# Design review: a nanobody against a DeoR-type helix-turn-helix protein

## The starting design and how it sat

The target was an HTH deoR-type domain-containing protein from a Flavobacteriia bacterium, and the binder was a nanobody (VHH). Structures and outcomes were computed rather than measured, with each edit's effect inferred from the predicted interface.

Target sequence: MYFLDKLNVLTQRLDAKYDVFKSKGRYLNERQKEIKEYLIINQPLKISDIAKRFENININTIKKDLQYMKKEQIIISVGKGKGTIYLIEKEK

Starting design: QVQLQESGGGLVQPGGSLRLSCAASGDISSIDFVGWYRQSPGKQRELVATILSSGDTHHVYSVKGRFTISRENAKNAWYLQMNSLKPEDTGVYYCHAGLDNGDNSWGQGTQVTVSS

Folding the sequences together gives this model.
């Protein structure tokens, strides 16, 4: 039953992602929660603004956090390169 | 260092149109992006649209296809063209500028009322 086992795993993974989508912020670590809270208060922000707030964290770590939060539809980005801004958009 | 003044709000019937203007003064070259936000009674201020100095734009889903943000460089002004207005578009509309040093500037707001 190799095919049925893979289908069950895929189905379980899809169910988990649906639950995360309905419960925004559940899969954020503590640093990512702090970034989200900072965005809520101060958005829109550039990565340099976020890096200044979290100066004890490597900028590449912050970039990975933002990429993850964007993939999970918690934040959006506008523009490219150093001029990119980040913000939280509420779906209707 | 940057001052913003909105204008163009008013009362309009559903389906109507308005154009909001945002005039900037001060250190215009420091502006990295401009956005329009709106706030309805009892709700938090929410993004409507933004335009970067590069010309890249973003419109939130609820206004996409109806609203258009634009810039007129010769006048140091930004506009929000609002077409097909709905009662849920009612609120105070704010112009926002993000500056290259990380500072922000906000206008005082202009009221838009769409009455059925």
């Amino acid at each position: 039953m190799y095919f049925l086992d893979k289908l069950n795993v895929l189905t379980q993974r899809l169910d988990a992602k649906y639950d995360v989508f309905k419960s925004k912020g559940r899969y954020l670590n503590e640093r990512q929660k702090e970034i989200k809270e900072y965005l809520i208060i101060n958005q829109p922000l550039k990565i340099s603004d976020i890096a200044k707030r979290f100066e004890n964290i490597n900028i590449n770590t912050i970039k990975k956090d933002l990429q993850y939060m964007k993939k999970e539809q918690i934040i959006i980005s506008v523009g490219k390169g150093k001029g990119t801004i980040y913000l939280i958009e509420k779906e209707k | 260092q940057v001052q913003l003044q909105e204008s163009g709000g008013g009362l309009v019937q559903p389906g109507g149109s308005l154009r909001l203007s945002c005039a900037a003064s001060g250190d215009i070259s420091s502006i990295d992006f401009v956005g329009w936000y709106r706030q309805s009674p009892g709700k938090q201020r929410e993004l409507v649209a933004t335009i970067l100095s590069s010309g890249d734009t973003h419109h939130v889903y609820s206004v996409k296809g109806r609203f258009t943000i634009s810039r007129e460089n010769a006048k140091n002004a930004w506009y929000l063209q609002m077409n097909s207005l709905k009662p849920e578009d009612t609120g105070v509309y704010y112009c926002h500028a993000g500056l290259d040093n990380g500072d922000n500037s906000w206008g005082q707001g202009t009221q838009v009322t769409v009455s059925s």

Residues are numbered sequentially along each chain, not by an antibody scheme.

The nanobody lay across a nonpolar patch formed by the target's strand residues I76, V78, I85 and L87 and its loop residue P44. From CDR1, F33 packed against P44 and I85, while D32 made a salt bridge with target K46. From CDR2, T50 rested on I85, L52 on V78 and I85, and H58 on I76 and V78, with a hydrogen bond to target E89. In the framework, L47 met target L87, and Y61 made a backbone hydrogen bond with E89.

Each trial was made from the best design so far, called the parent, and compared with it.

## The CDR loops across the binding face

Trial 1 was T50S/L99Y/G102R, which the model suggested would lower affinity. Binder T50 had rested on target I85, while L99 and G102 in CDR3 had only grazed target K46 and D49, respectively. The variant had no reliable placement. Serine removed a methyl group and the other edits added considerable bulk, but their effects could not be separated.

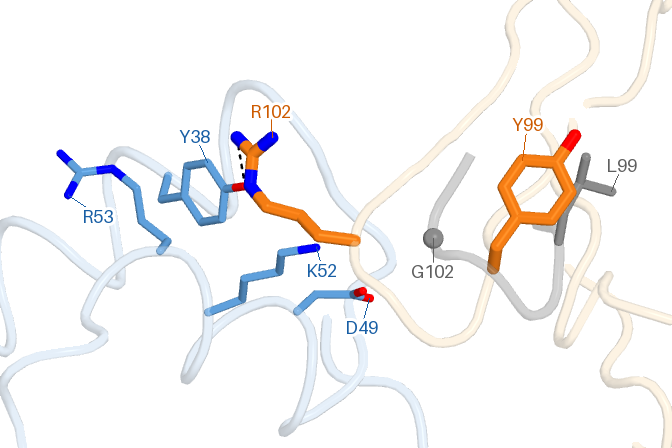
G102R and L99Y near target Y38, D49, K52 and R53, with old side chains in gray, new ones in orange and target residues in blue. Each close-up shows one of several predicted models, with close polar atoms joined by dashes; the text goes by what most predictions agree on, which may be fewer bonds.

Trial 2 gave the binder D32K/T50I/L52F, and it was expected to bind worse. The model could not settle on a pose. Lysine replaced the acidic partner of target K46 with a like charge, a plausible liability, although the larger side chains introduced where the binder had met target V78 and I85 may also have contributed.

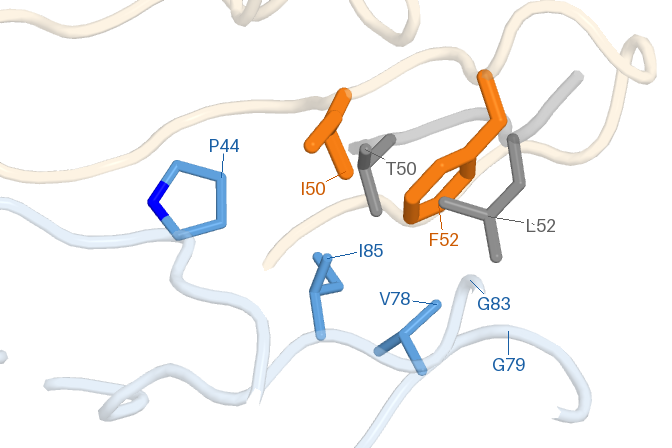
L52F and T50I beside target P44, V78, G79, G83 and I85.

In trial 3, the D32M variant's predicted interaction lost strength against the parent, and its placement became uncertain. Methionine could not form the salt bridge that this CDR1 aspartate had made with target K46. Since the edit came alone, it suggested that the charge pair helped hold the binder in position.

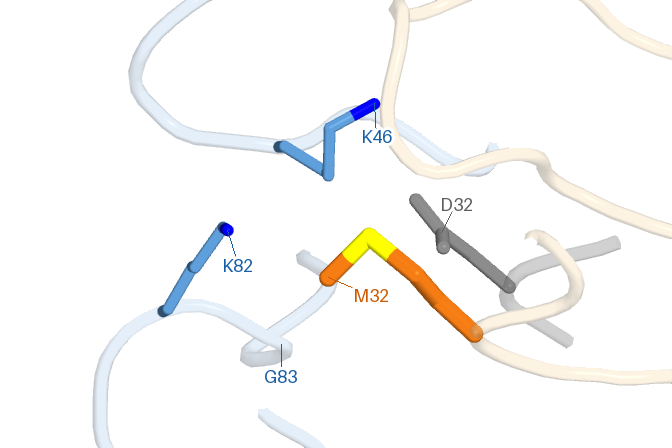
D32M with target K46, K82 and G83.

With H58V/D100S in place in trial 4, the target was predicted to be engaged less well, and no dependable pose emerged. Binder H58 had covered target I76 and V78 and hydrogen-bonded to E89, whereas D100 had only brushed target K46. The shorter valine, which has no polar group, was the likelier cause, though it was not tested alone.

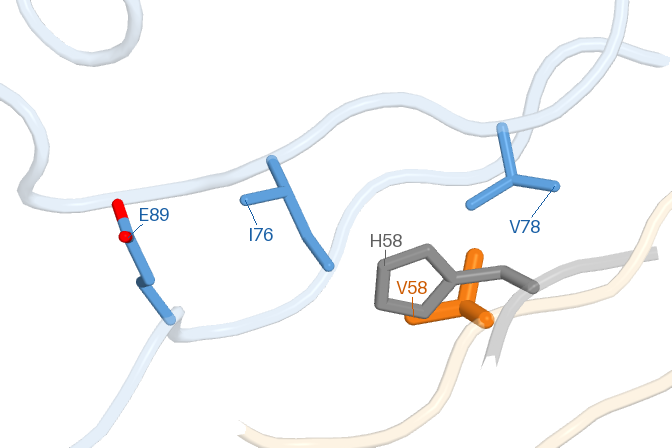
H58V beside target I76, V78 and E89.

## The nonpolar patch and its margins

Trial 5 was F33W, which left modelled affinity about where it was. Tryptophan packed against target P44 and I85 just as phenylalanine had. This CDR1 site apparently had room for a larger aromatic, but the extra ring found no new partner. The parent kept F33.

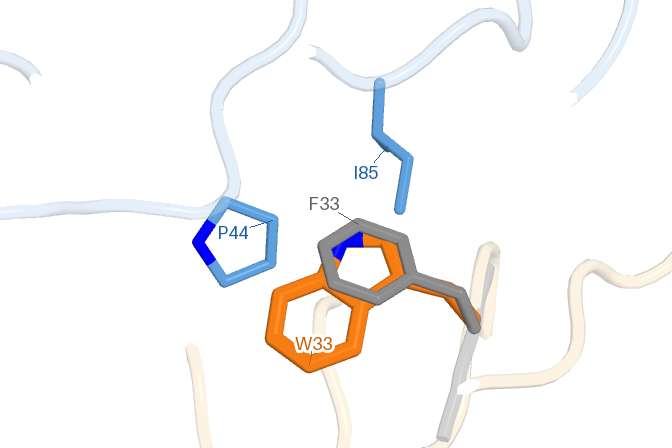
F33W against target P44 and I85.

Given D56E in trial 6, the binder was expected to bind much as before. The CDR2 aspartate had skimmed target G79 and K80, and the longer glutamate leaned on V78 instead. That shift at the edge of the patch brought no evident advantage, so D56 stayed.

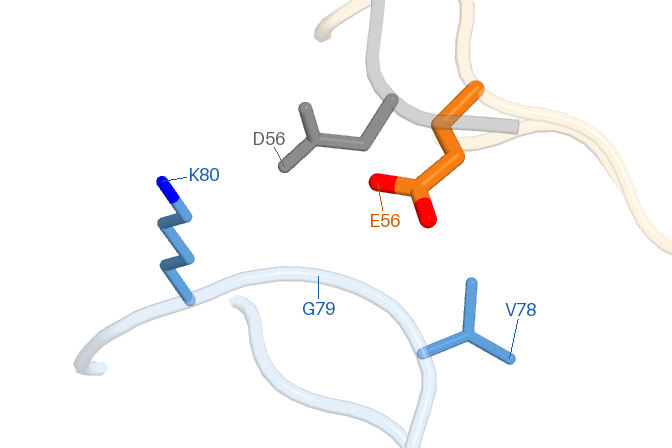
D56E near target V78, G79 and K80.

In trial 7, the T57Q/H58W variant's predicted interaction gained strength, and it became the parent. Binder position 57 barely reached target V78 before or after. W58 kept the histidine's contacts with target I76 and V78 and its hydrogen bond to E89, while extending the packing to L87 and E89. An indole offers a broad nonpolar face along with an NH donor, which made H58W the likelier contributor of the pair.

Contacts shifted elsewhere too. Binder L47 moved from target L87 to P44, and Y61 lost its backbone bond with E89. In CDR3, L99 and N101 gained backbone hydrogen bonds with target K46 and K52, respectively.

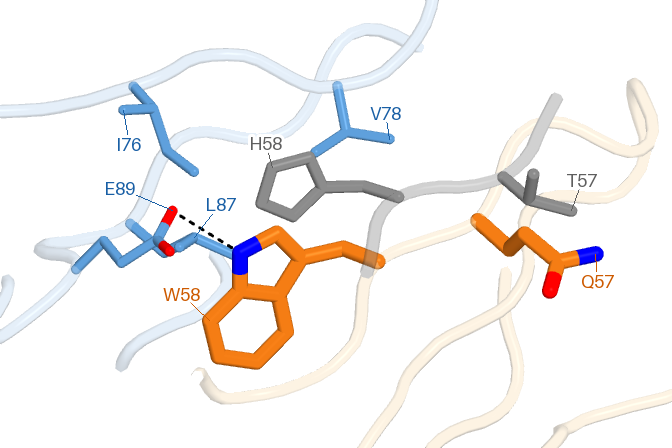
H58W and T57Q with target I76, V78, L87 and E89.

With T50Y/L52A in place in trial 8, predicted engagement was far worse than the parent's, and the binder had no settled position. Its T50 had by then only grazed target I85, but L52 had packed on both V78 and I85. Alanine probably left that surface uncovered, although the bulky tyrosine could not be excluded on this trial alone.

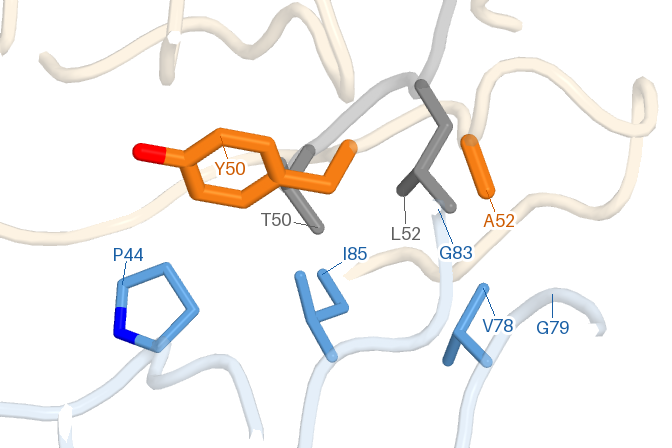
L52A and T50Y near target P44, V78, G79, G83 and I85.

Trial 9 was W58M, which the model suggested would lower affinity sharply. The tryptophan had spanned target I76, V78, L87 and E89, and with methionine there was no trustworthy pose. A flexible nonpolar chain was apparently no substitute for a rigid ring system that could also donate a hydrogen bond.

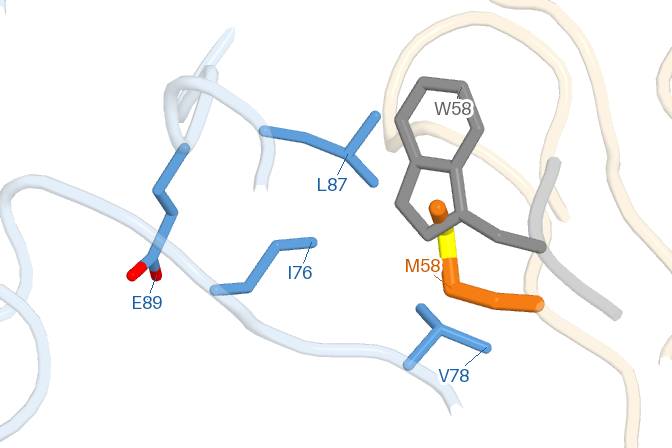
W58M beside target I76, V78, L87 and E89.

## CDR1, CDR2 and the edge of CDR3

Trial 10 gave the binder F33I/D56S/N101S, and it was expected to bind worse. In the parent, F33 had lain on target P44 and I85, D56 on target G79, and N101 had made a backbone hydrogen bond with target K52. The variant could not be placed reliably. Losing the aromatic ring was a plausible cause, but all three side chains had become smaller together.

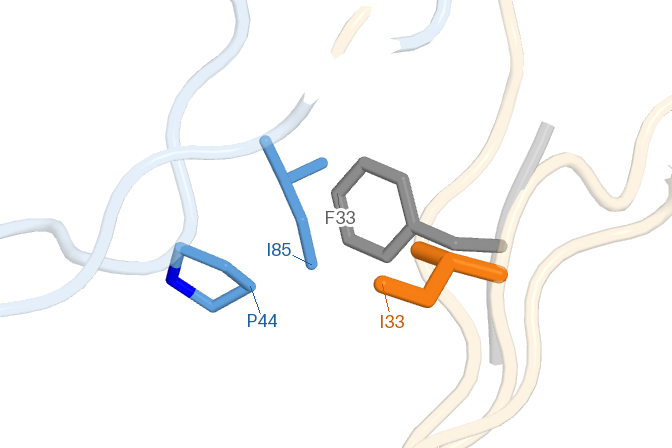
F33I next to target P44 and I85.

In trial 11, the D32W/F33M/W58F variant's predicted interaction lost a great deal of strength, leaving its pose unresolved. The edits removed the charge paired with target K46, the ring over target P44 and I85, and the indole NH available to target E89. Any of these losses could have mattered, so the trial said little about phenylalanine at binder position 58.

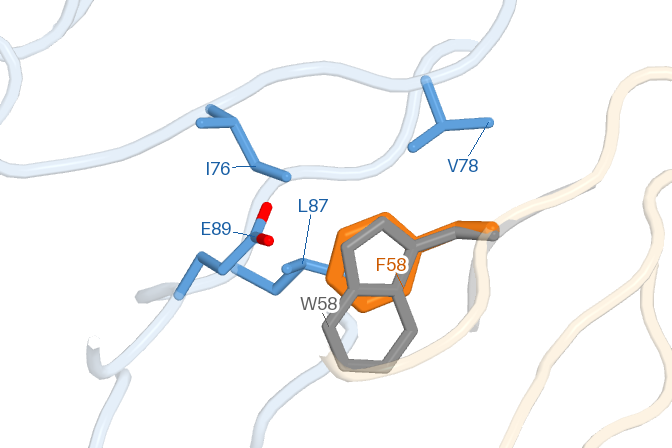
W58F, laid onto the earlier design's pose, with target I76, V78, L87 and E89.

With F33G in place in trial 12, the target was predicted to be engaged less well, and the model found no convincing arrangement. Glycine removed the whole side chain that had covered target P44 and I85, and may also have loosened CDR1. This single edit supported a real role for the ring.

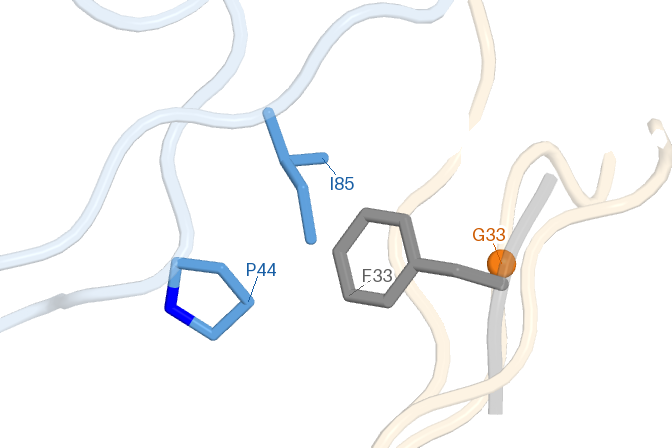
F33G by target P44 and I85.

Trial 13 was L52R/G102I, which left modelled affinity far lower and the pose in doubt. Arginine put a charge where binder L52 had met the nonpolar target residues V78 and I85. Isoleucine put a branched hydrocarbon where G102 had grazed the charged target residues D49 and K52. Both looked chemically mismatched, and neither was isolated.

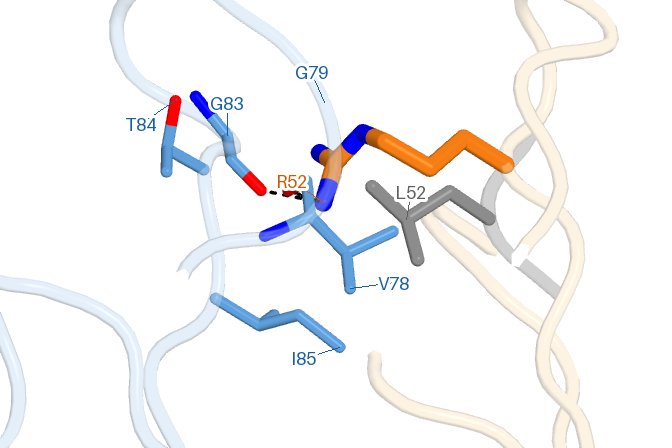
L52R among target V78, G79, G83, T84 and I85.

Given W58K/N101Q in trial 14, the binder was expected to bind worse, and no firm placement emerged. Lysine might in principle have paired with target E89, but it lacked the flat face that W58 had laid over target I76, V78 and L87. Binder N101's link to target K52 had involved the backbone, leaving the glutamine's part unclear.

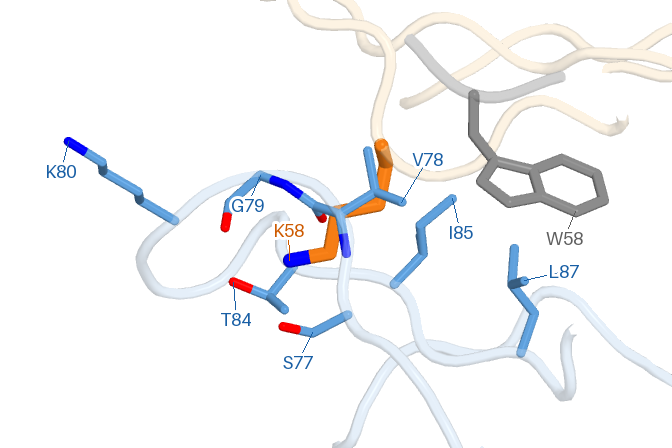
W58K, laid onto the earlier design's pose, near target V78, I85 and L87.

In trial 15, the F33Q variant's predicted interaction lost strength. Where phenylalanine had packed on target P44 and I85, glutamine made no lasting contact. A flexible polar side chain seemed poorly suited to this nonpolar spot, where only the aromatics had held up.

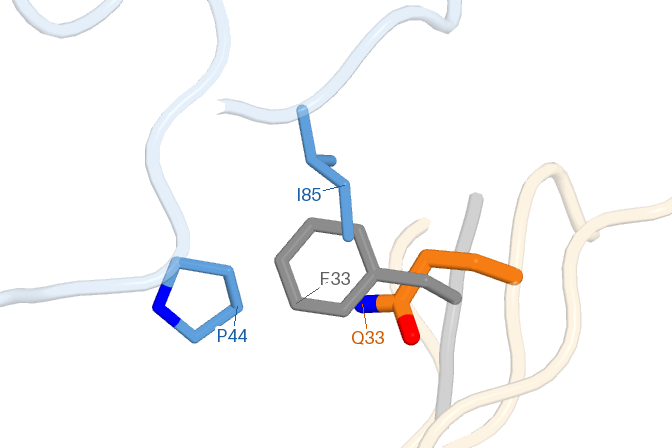
F33Q near target P44 and I85.

## Around the target's P44 loop and helix

With T50M/Q57F/L99Q in place in trial 16, predicted engagement was far worse, with no credible pose. Binder T50 and Q57 had only skimmed target I85 and V78, respectively, and L99 had made a backbone hydrogen bond with target K46. These modest contacts did not explain so large a loss.

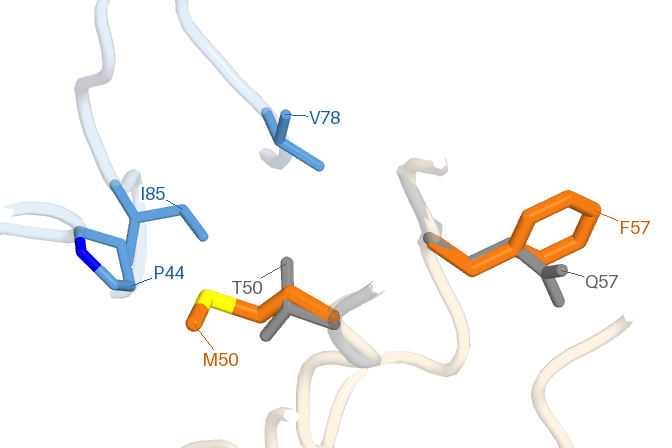
T50M and Q57F, laid onto the earlier design's pose, with target P44, V78 and I85.

Trial 17 was G102N, which the model suggested would raise affinity greatly, and it became the parent. The CDR3 glycine had barely reached target D49 and K52. Asparagine hydrogen-bonded to target S48 and D49 and packed against S48 and K52, while binder D32 and F33 gained packing on target K46.

A compact amide can both donate and accept hydrogen bonds, which probably suited this polar stretch of helix. Arginine and isoleucine had appeared here in designs that fared worse, though only alongside other edits.

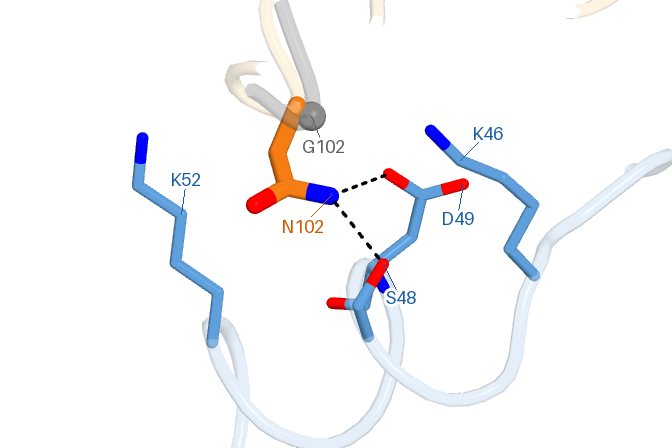
G102N, with the old binder laid onto the new pose, beside target K46, S48, D49 and K52.

Trial 18 gave the binder T50Y/L52A/Q57T, and it was expected to bind far worse. Binder T50 had brushed target P44 and I85, Q57 had brushed V78, and L52 had packed on V78 and I85. As in trial 8, combining tyrosine at 50 with alanine at 52 left no dependable pose, even with N102 present.

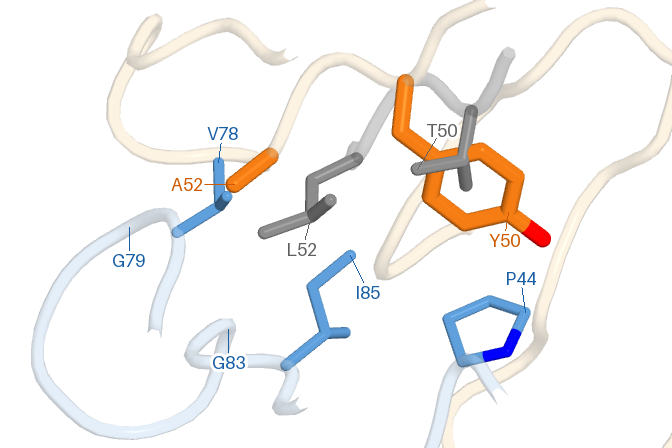
T50Y and L52A with target P44, V78, G79, G83 and I85.

In trial 19, the T50Y/Q57T/D100S variant's predicted interaction gained strength, and the edits were kept. Binder Y50 packed against target P44, which threonine had only brushed. Positions 57 and 100 stayed marginal, near target V78 and K46, respectively. The gain came despite losing a hydrogen bond from binder Y37 to the backbone of target Q43 and a salt bridge from binder K64 to target E89.

An aromatic ring against proline was a plausible source of the improvement, but no variant isolated it. Comparison with trial 18 pointed to L52A as the earlier liability, although the two designs also differed at position 100.

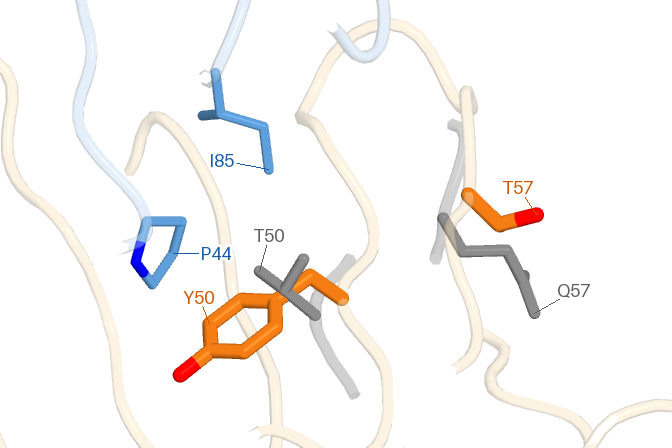
T50Y and Q57T near target P44 and I85.

## The resulting complex

The best design was that of trial 19, which carried T50Y/H58W/D100S/G102N relative to the start, with position 57 back to threonine. Its interface was confidently modelled, and it was predicted to bind far better than the starting design.

Final design: QVQLQESGGGLVQPGGSLRLSCAASGDISSIDFVGWYRQSPGKQRELVAYILSSGDTWHVYSVKGRFTISRENAKNAWYLQMNSLKPEDTGVYYCHAGLSNNDNSWGQGTQVTVSS

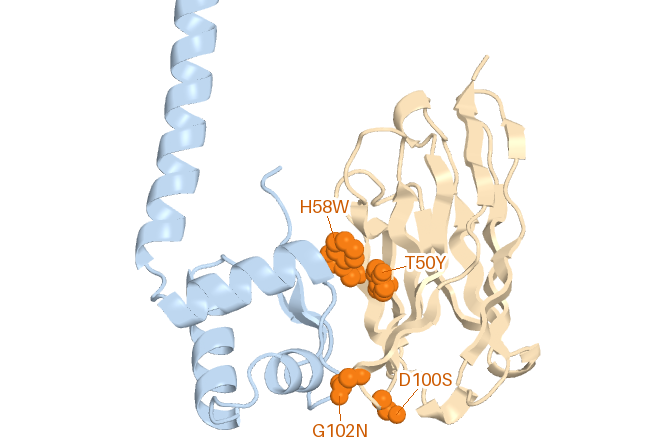
The whole final complex, with the target in pale blue, the binder in pale orange and side chains that differ from the start as orange spheres.

## What this target wants from a binder

The predictions favored broad coverage of the nonpolar patch. That meant tryptophan at binder position 58, covering target I76, V78 and L87 while hydrogen-bonding to E89, and leucine at 52, over target V78 and I85. Position 33 needed an aromatic against target P44 and I85, with phenylalanine and tryptophan about equal on the starting design. Tyrosine at 50 fitted against P44 in the design that kept L52 and carried S100.

Beside the patch, the predictions favored matched polar partners: aspartate at binder position 32 for target K46, and asparagine at 102 for the helix bearing target S48, D49 and K52. Binder positions 56, 57 and 100 seemed more permissive.

The clearest changes to avoid were methionine at binder position 32 or 58, and glycine or glutamine at 33, each of which weakened predicted binding on its own. Every design that replaced L52 also fared worse, although that evidence came only from combined edits.